The target is a sigma-70-like protein from Dinghuibacter.

Target sequence: MKERNTHLLDVADVPEDTLISLMKAGETKAYRYFFWEYADYVNTLAHSLLSNPEDAQVVMQQIMRDVWTKRKTSWLKAPLKPFLYREVYRQCQPFLEGKRRASLLGRLFRP

Starting minibinder: MSFKLNKKEREKLKSVLDSLFDLIQKNDYKKIRKLLKKYKGDKIIYIHMVTFASTLLEDRARNGGGSGEEEEEEN

Predicted complex (target, then binder):
């Protein structure tokens, strides 16, 4: 019987503060780890909020790109999962407002 | 249709992203395009690959100023 400590990935994983620091330093291997760890999380959250899979895809792509391009700013901060959750919710809002508006108009114009 | 990746799909994605990362480090644009084309039929994998590659390649172009093409910025 073994703990599910396969490959020591969990133990060998970089702590969040170190991961952020490495990305700020421009270490692209750190972005690879971040992408592997969080892209599915971000994608799953976006799909849970948006019924159109292409819209959810846009949100995932924007957030993952922003993490790298804004890595040196105070926008990127630990703890990462709560931060990414808020960003998914925030970036989904334009799509949700579009759906809400269309739905409202449909109701108002029905006899 | 599920947008979540099961364990096998996640391992496949990780392997593909590792290969893609190596090609990006080498600036092997021909092989990058070839690898992307190979997975174009798998939308989930393809979108992750495009997101990953475009992010790193666009950043390199912006930071390195290496205009291998005709990136004529005015102003």
């Amino acid at each position: 019987m073994k703990e599910r400590n396969t490959h020591l990935l969990d133990v060998a994983d970089v702590p969040e503060d170190t991961l952020i620091s490495l990305m700020k330093a421009g270490e692209t291997k750190a972005y690879r780890y971040f992408f592997w760890e969080y892209a599915d999380y971000v994608n799953t959250l976006a799909h849970s909020l948006l019924s159109n899979p292409e819209d959810a895809q846009v949100v995932m792509q924007q957030i993952m790109r922003d993490v790298w391009t804004k890595r040196k700013t105070s926008w990127l901060k630990a703890p990462l999962k709560p931060f990414l959750y808020r960003e998914v919710y925030r970036q989904c809002q334009p799509f949700l407002e579009g759906k809400r508006r269309a739905s409202l108009l449909g109701r108002l114009f029905r006899p | 249709m599920s947008f979540k990746l099961n364990k096998k799909e996640r391992e496949k994605l990780k392997s593909v992203l590792d290969s893609l990362f190596d090609l990006i480090q080498k600036n092997d644009y021909k092989k990058i395009r070839k690898l992307l084309k190979k997975y174009k039929g798998d939308k989930i994998i393809y979108i992750h690959m495009v997101t990953f590659a475009s992010t790193l390649l666009e950043d390199r172009a912006r930071n390195g100023g290496g205009s291998g093409e005709e990136e004529e910025e005015e102003n």

Nothing here has been measured: every structure and every effect on binding comes from a computational prediction.

We begin with D18Q/H48G/F52W/T55D in the binder, and predicted binding is far weaker. In the starting design, D18 forms a salt bridge with target R32, while H48, F52 and T55, on the third helix, cover a largely aromatic target surface that includes Y31, F35 and W68. The variant cannot be placed on the target with confidence. Charge, size and backbone flexibility all change at once, so we cannot blame any single replacement. The starting sequence remains our working design.

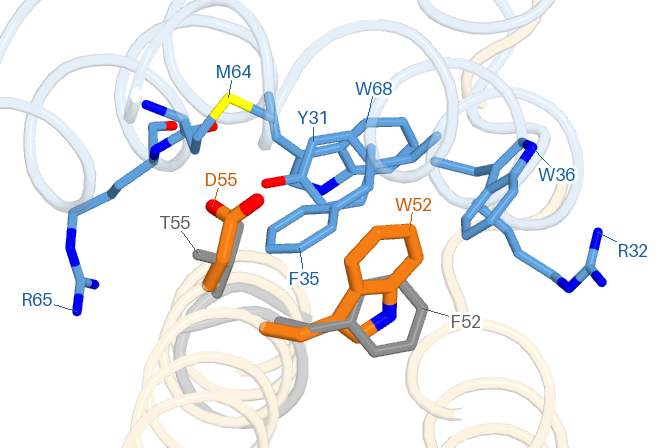
T55D and F52W laid onto the earlier pose near target Y31, F35 and W68, with old side chains gray, new ones orange and target residues blue. Throughout, dashed lines are the polar contacts of just the one model drawn; the text follows the consensus of the predictions, so the two can differ.

Next is E58L, which leaves predicted binding about the same. Binder E58, on the third helix, pairs with target R65, whereas leucine finds no lasting partner. Elsewhere, binder D18 picks up a contact with target W36. The salt bridge appears dispensable, perhaps because water competes for both charges, but with nothing gained we keep glutamate.

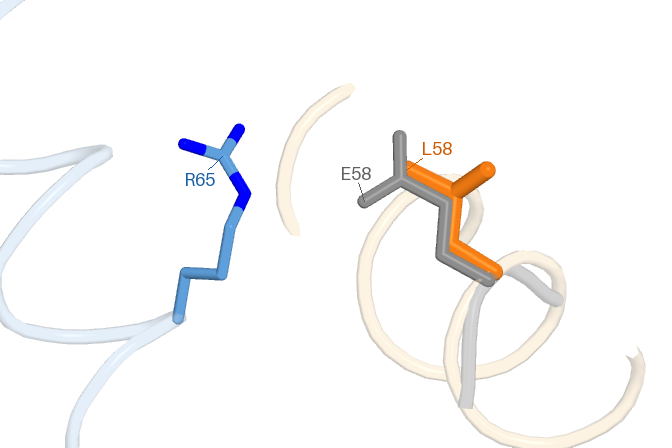
E58L beside target R65.

With T55S, the ranking is again essentially unchanged. The binder's threonine lies against target Y31, R65 and W68. Serine, a methyl group smaller, keeps only Y31 and forms a hydrogen bond to it. That bond may offset the lost packing, and the working design stays as it is.

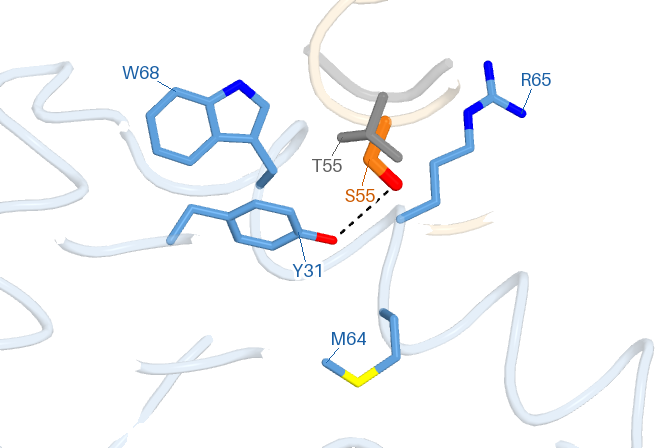
T55S among target Y31, M64, R65 and W68.

R10Q/D18N/Q25R/D59N brings a large predicted loss, and no reliable pose emerges. Binder R10 and Q25 have little to do with the target beforehand. The two aspartates are more involved: D18 pairs with target R32, and D59 pairs with target R71 while hydrogen bonding to W68. Neutralizing both could be costly, although this combination cannot establish that.

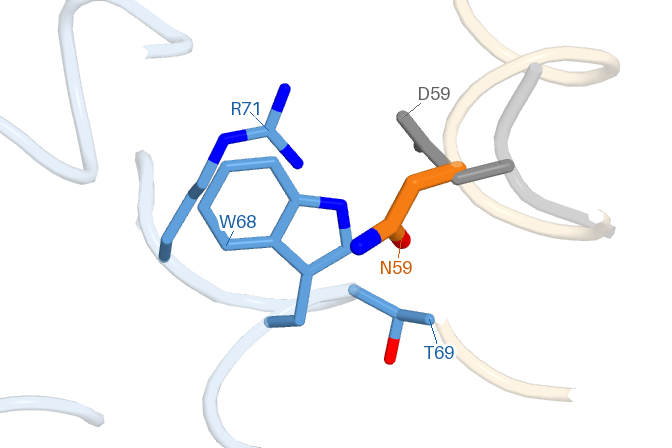
D59N laid onto the earlier pose near target W68 and R71.

Now take F3N, in the loop at the binder's N terminus. It makes no real difference to predicted binding. Phenylalanine rests against target H47, and asparagine preserves that contact while adding a backbone-mediated hydrogen bond with target N43. This position evidently can do without a ring, but the replacement is not carried forward.

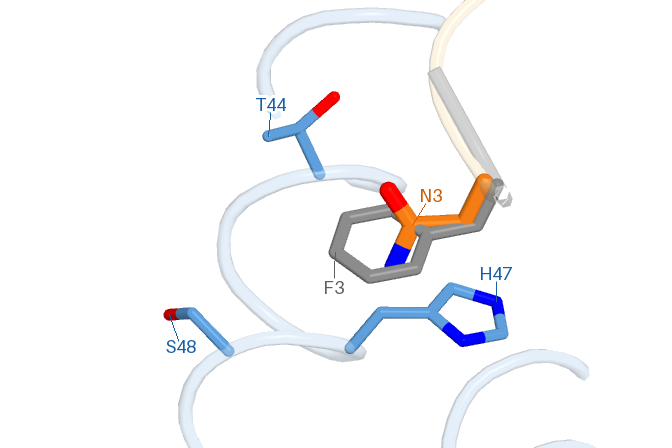
F3N near target T44, H47 and S48.

The combination F3N/F21L/F52Q/L56I ranks far worse. In the working design, binder F21 on the first helix covers target T28, K29 and R32, and binder F52 and L56 extend that cover over Y31, F35 and W68. The variant has no dependable pose. Since F3N is tolerated alone, suspicion falls on the other replacements, which together remove two rings from this patch and reshape a leucine.

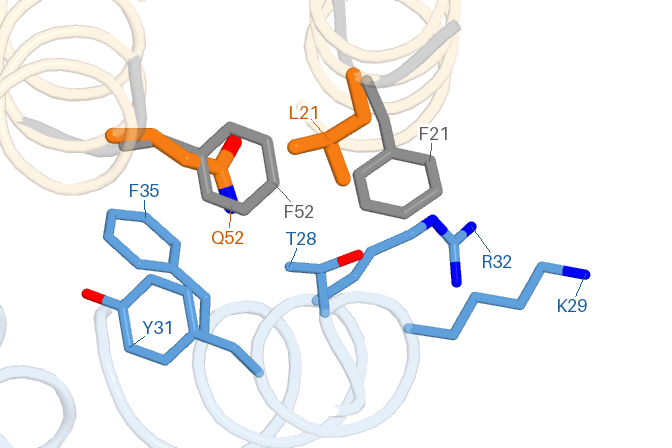
F52Q and F21L laid onto the earlier pose near target T28, K29, Y31, R32 and F35.

T51Q is predicted to impair binding severely. Binder T51, on the third helix, touches target F35 and Q61 and hydrogen bonds to Q61. Glutamine still touches both, but the hydrogen bond disappears, and binder L56 loses contact with target W68. So being polar is not enough. A likely reading is that the short threonine holds its hydroxyl at just the right distance, and a longer side chain overshoots.

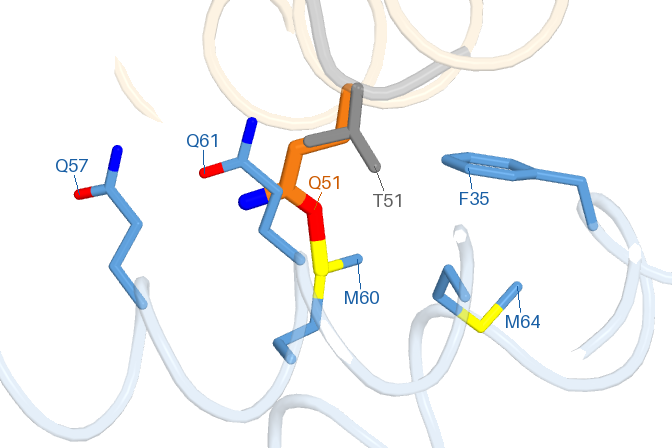
T51Q among target F35, Q57, M60, Q61 and M64.

For T55M, predicted binding is much weaker. Where the binder's threonine fits among target Y31, R65 and W68, methionine leaves the model unable to settle on a binding arrangement. Recall that serine is tolerated here. Together, the results suggest a tight space that accepts a short side chain and has no room for a long one.

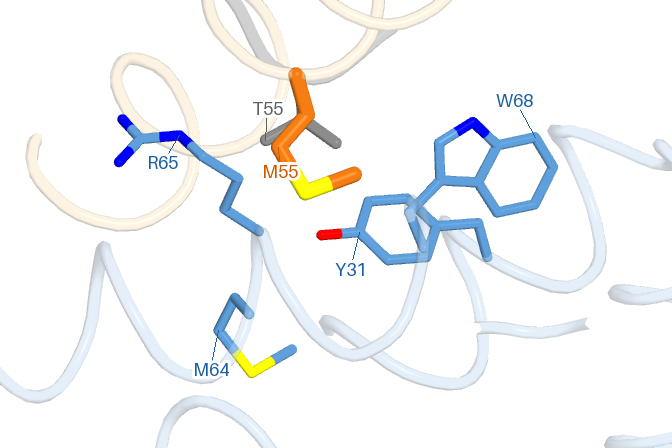
T55M with target Y31, M64, R65 and W68.

F52D also produces a large predicted loss. The binder's phenylalanine sits against target Y31, R32 and F35, and with aspartate there is no trustworthy pose. You might expect an acid to suit the neighboring arginine. Presumably, though, any such attraction is outweighed by giving up the ring and pressing a charge against aromatic side chains.

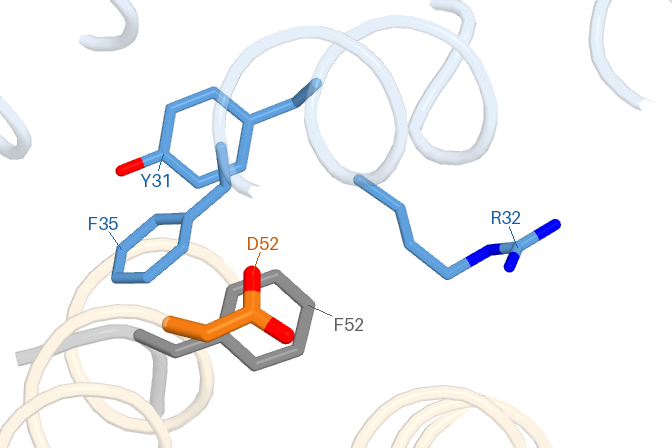
F52D with target Y31, R32 and F35.

We turn to T51I/F52L/S54T/D59Y, all on the third helix, and this variant ranks far worse. Binder I51 reaches target M60 but cannot hydrogen bond to Q61, and L52 lets go of target R32. Binder T54 remains marginal, as the serine was. Y59 contacts target W68 and R71, with a hydrogen bond to R71 in place of the aspartate's polar interactions. Binder Q25 also gains a hydrogen bond to target T28. New contacts evidently need not make up for old ones, though we cannot apportion the loss.

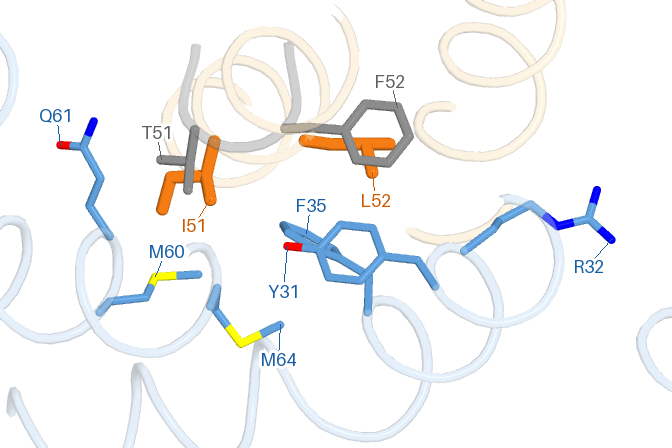
T51I and F52L near target Y31, R32, F35, M60 and Q61.

With K14L/L17V/F21Q/D59W, predicted binding is far weaker. Binder L14 keeps the lysine's contact with target W36, but V17 touches target R32 instead of F35. Binder Q21 hydrogen bonds to target T28 and loses K29. Binder W59 lies against target W68 and R71 without the former hydrogen bond or salt bridge. Thinner hydrophobic cover from the first helix and the missing polar interactions are both plausible causes.

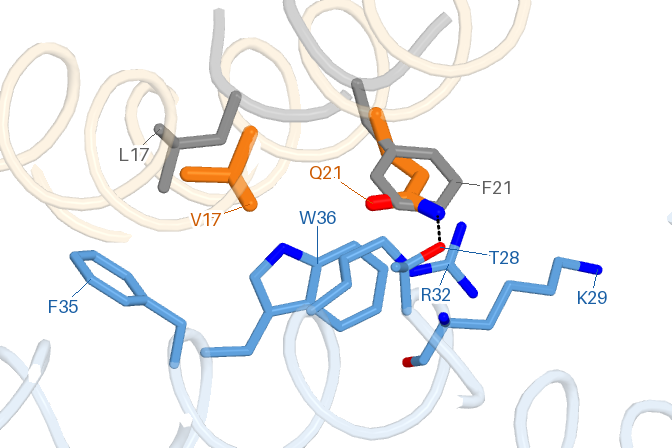
F21Q and L17V near target T28, K29, R32, F35 and W36.

L56F looks conservative on paper, and it is predicted to impair binding greatly. At this binder position, phenylalanine touches the same target residues as leucine: T28, Y31 and W68. The binder even adds a contact from D18 to target W36 and a hydrogen bond from T55 to target Y31. The contacts do not explain the result, although the larger, rigid ring may fit less comfortably.

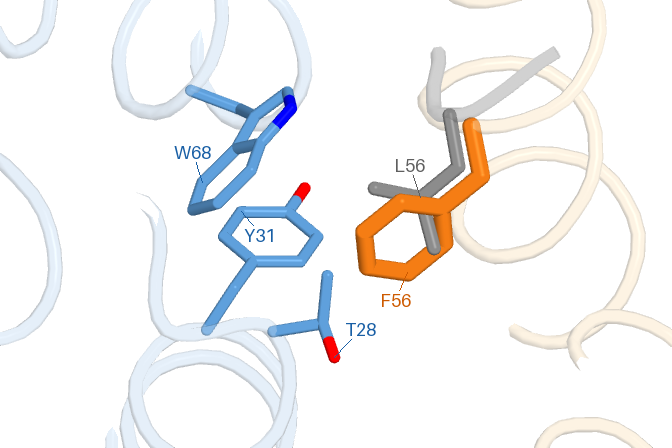
L56F beside target T28, Y31 and W68.

F52L on its own gives a clear predicted loss. Leucine holds on to target Y31 and F35 but no longer reaches R32, and the salt bridge from binder D18 to R32 goes too. A new hydrogen bond from binder Q25 to target T28 does not rescue it. Leucine is less damaging than aspartate, which suggests that hydrophobicity does part of the job and the broad face of the ring does the rest.

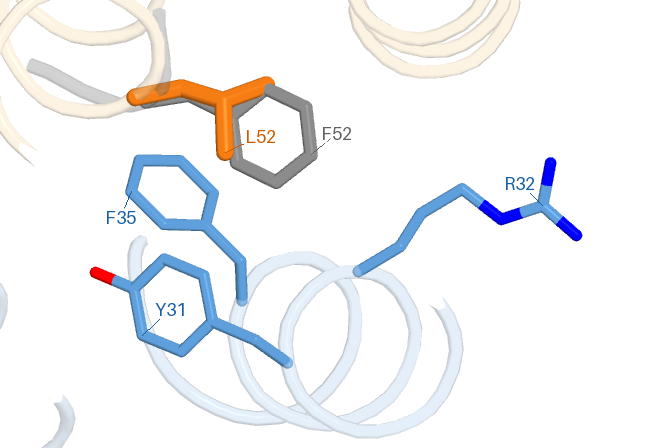
F52L beside target Y31, R32 and F35.

K14S, on the binder's first helix, ranks worse. Both lysine and serine touch target W36, so a change of partner is not the explanation. Lysine's long carbon chain may cover the tryptophan better, and its charge can interact favorably with an aromatic ring. Serine also tends to support a helix less well.

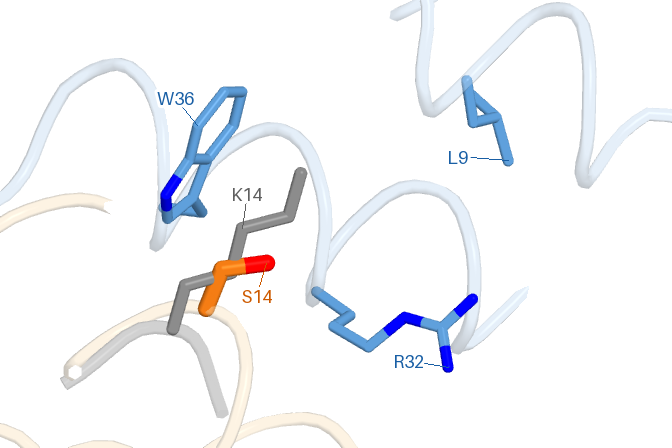
K14S near target L9, R32 and W36.

Then comes T55V, and predicted binding is stronger. Valine has nearly the shape of threonine, with a methyl in place of the hydroxyl, and it keeps the contacts with target Y31, R65 and W68. The gain comes even though binder L56 loses touch with W68. Alongside serine and methionine, this points to a site that requires a small side chain and prefers it nonpolar. The V55 variant becomes the working design.

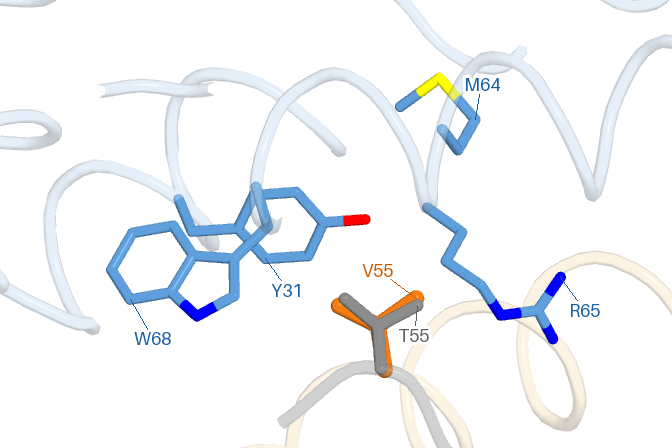
T55V among target Y31, M64, R65 and W68.

On that background, F3Y/D18K/F21W/S67K is predicted to improve binding. Binder Y3 keeps target H47 and extends to P53. Binder W21 retains target T28, K29 and R32 and adds a hydrogen bond to T28, something tryptophan's ring NH allows and phenylalanine's ring does not. Binder D18 only grazes target R32 in the working design, and K18 now lies against it despite the like charges, presumably using its carbon chain. Binder K67, in the tail, stays clear of the target.

Elsewhere, binder R10 gains a backbone-mediated hydrogen bond with target W36 and binder L13 meets the same tryptophan, while binder T51 loses target M64. The first helix seems better seated, but no replacement can take individual credit. We carry all four into the working design.

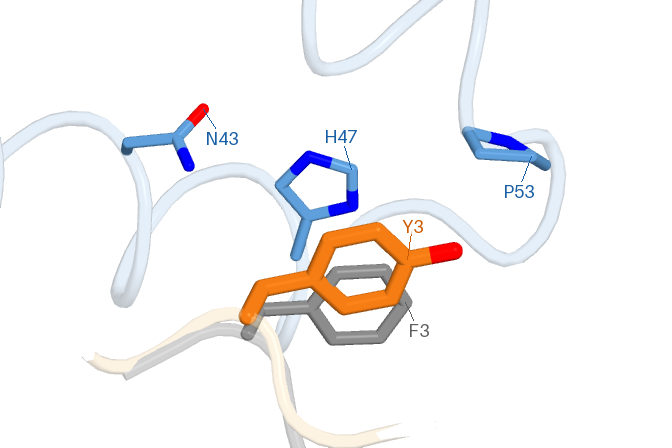
F3Y near target N43, H47 and P53.

L17E/Q25H/I47L/L56F ranks far worse than this working design. Binder L17 lies against target F35 and W36, and glutamate abandons both for a salt bridge with R32. The hydrogen bonds from binder R10 to target W36 and from binder W21 to target T28 vanish. Binder H25 loses a faint contact with T28, L47 keeps target Q57, and F56 adds target W68. Uncovering the aromatic pair may hurt, but L56F was already costly alone in the starting design, so we cannot pin this on L17E.

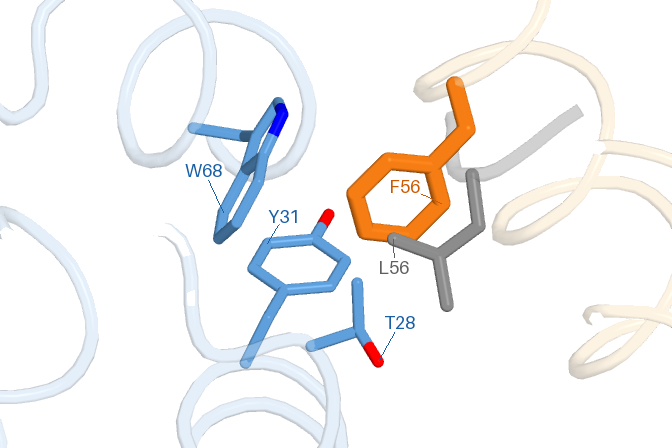
L56F in this variant, beside target T28, Y31 and W68.

With Y3L/K18S/H48N/E69Y, predicted binding is weaker. Binder L3 gives up target H47 and P53 and only brushes N43, and S18 hardly reaches target R32 or W36. Binder H48 spans target F35, A39 and N43, whereas asparagine keeps only F35. Position 69 in the binder's tail has no stable partner either way. The pose shifts, and binder R10 and L13 come away from target W36. Shortening several interface side chains together probably loosens the fit, and we leave these replacements behind.

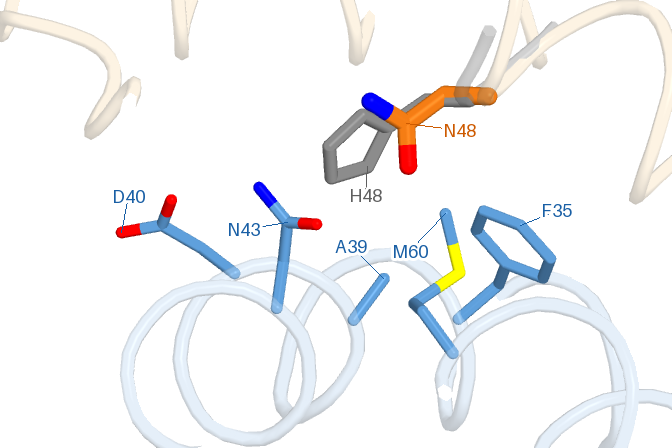
H48N near target F35, A39, D40, N43 and M60.

The best design overall is therefore the starting sequence with F3Y/D18K/F21W/T55V/S67K. It ranks far better than the start, and its interface is predicted with confidence.

Final sequence: MSYKLNKKEREKLKSVLKSLWDLIQKNDYKKIRKLLKKYKGDKIIYIHMVTFASVLLEDRARNGGGKGEEEEEEN

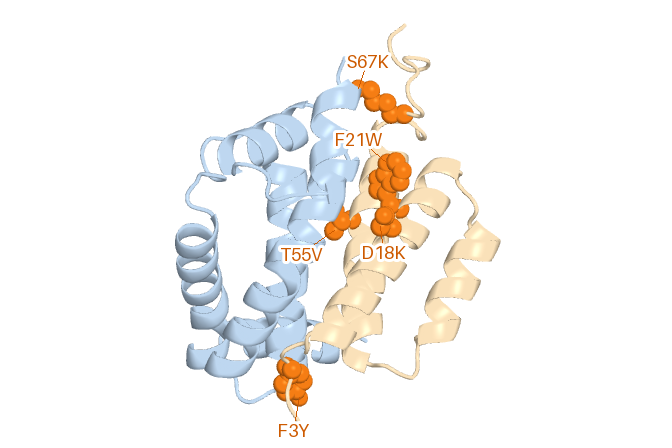
The final complex, with the target pale blue, the binder pale orange and side chains that differ from the start shown as orange spheres.

So what does this target want? The predictions favor closely fitted, mostly nonpolar cover over its Y31, F35, W36 and W68. On the binder's third helix, that means phenylalanine at 52, a small side chain at 55, preferably valine, and leucine at 56. Threonine at 51 supplies a short hydrogen-bonding group for target Q61. Binder H48 and D59 also contact the target, although their replacements appear only in combinations.

On the binder's first helix, the predictions favor a long side chain such as lysine at 14 against target W36. With less certainty, they favor hydrophobic L17 against target F35 and W36, and W21 over target T28, K29 and R32, accompanied by K18 and by Y3 in the loop. Position 3 also tolerates asparagine, and the salt bridge from binder E58 appears optional.

The things to avoid, by these predictions, are a charge or a smaller side chain at binder position 52, extra length at 51 or 55, a phenyl ring at 56 and serine at 14. At the center of this interface, size and shape appear to matter more than adding another contact.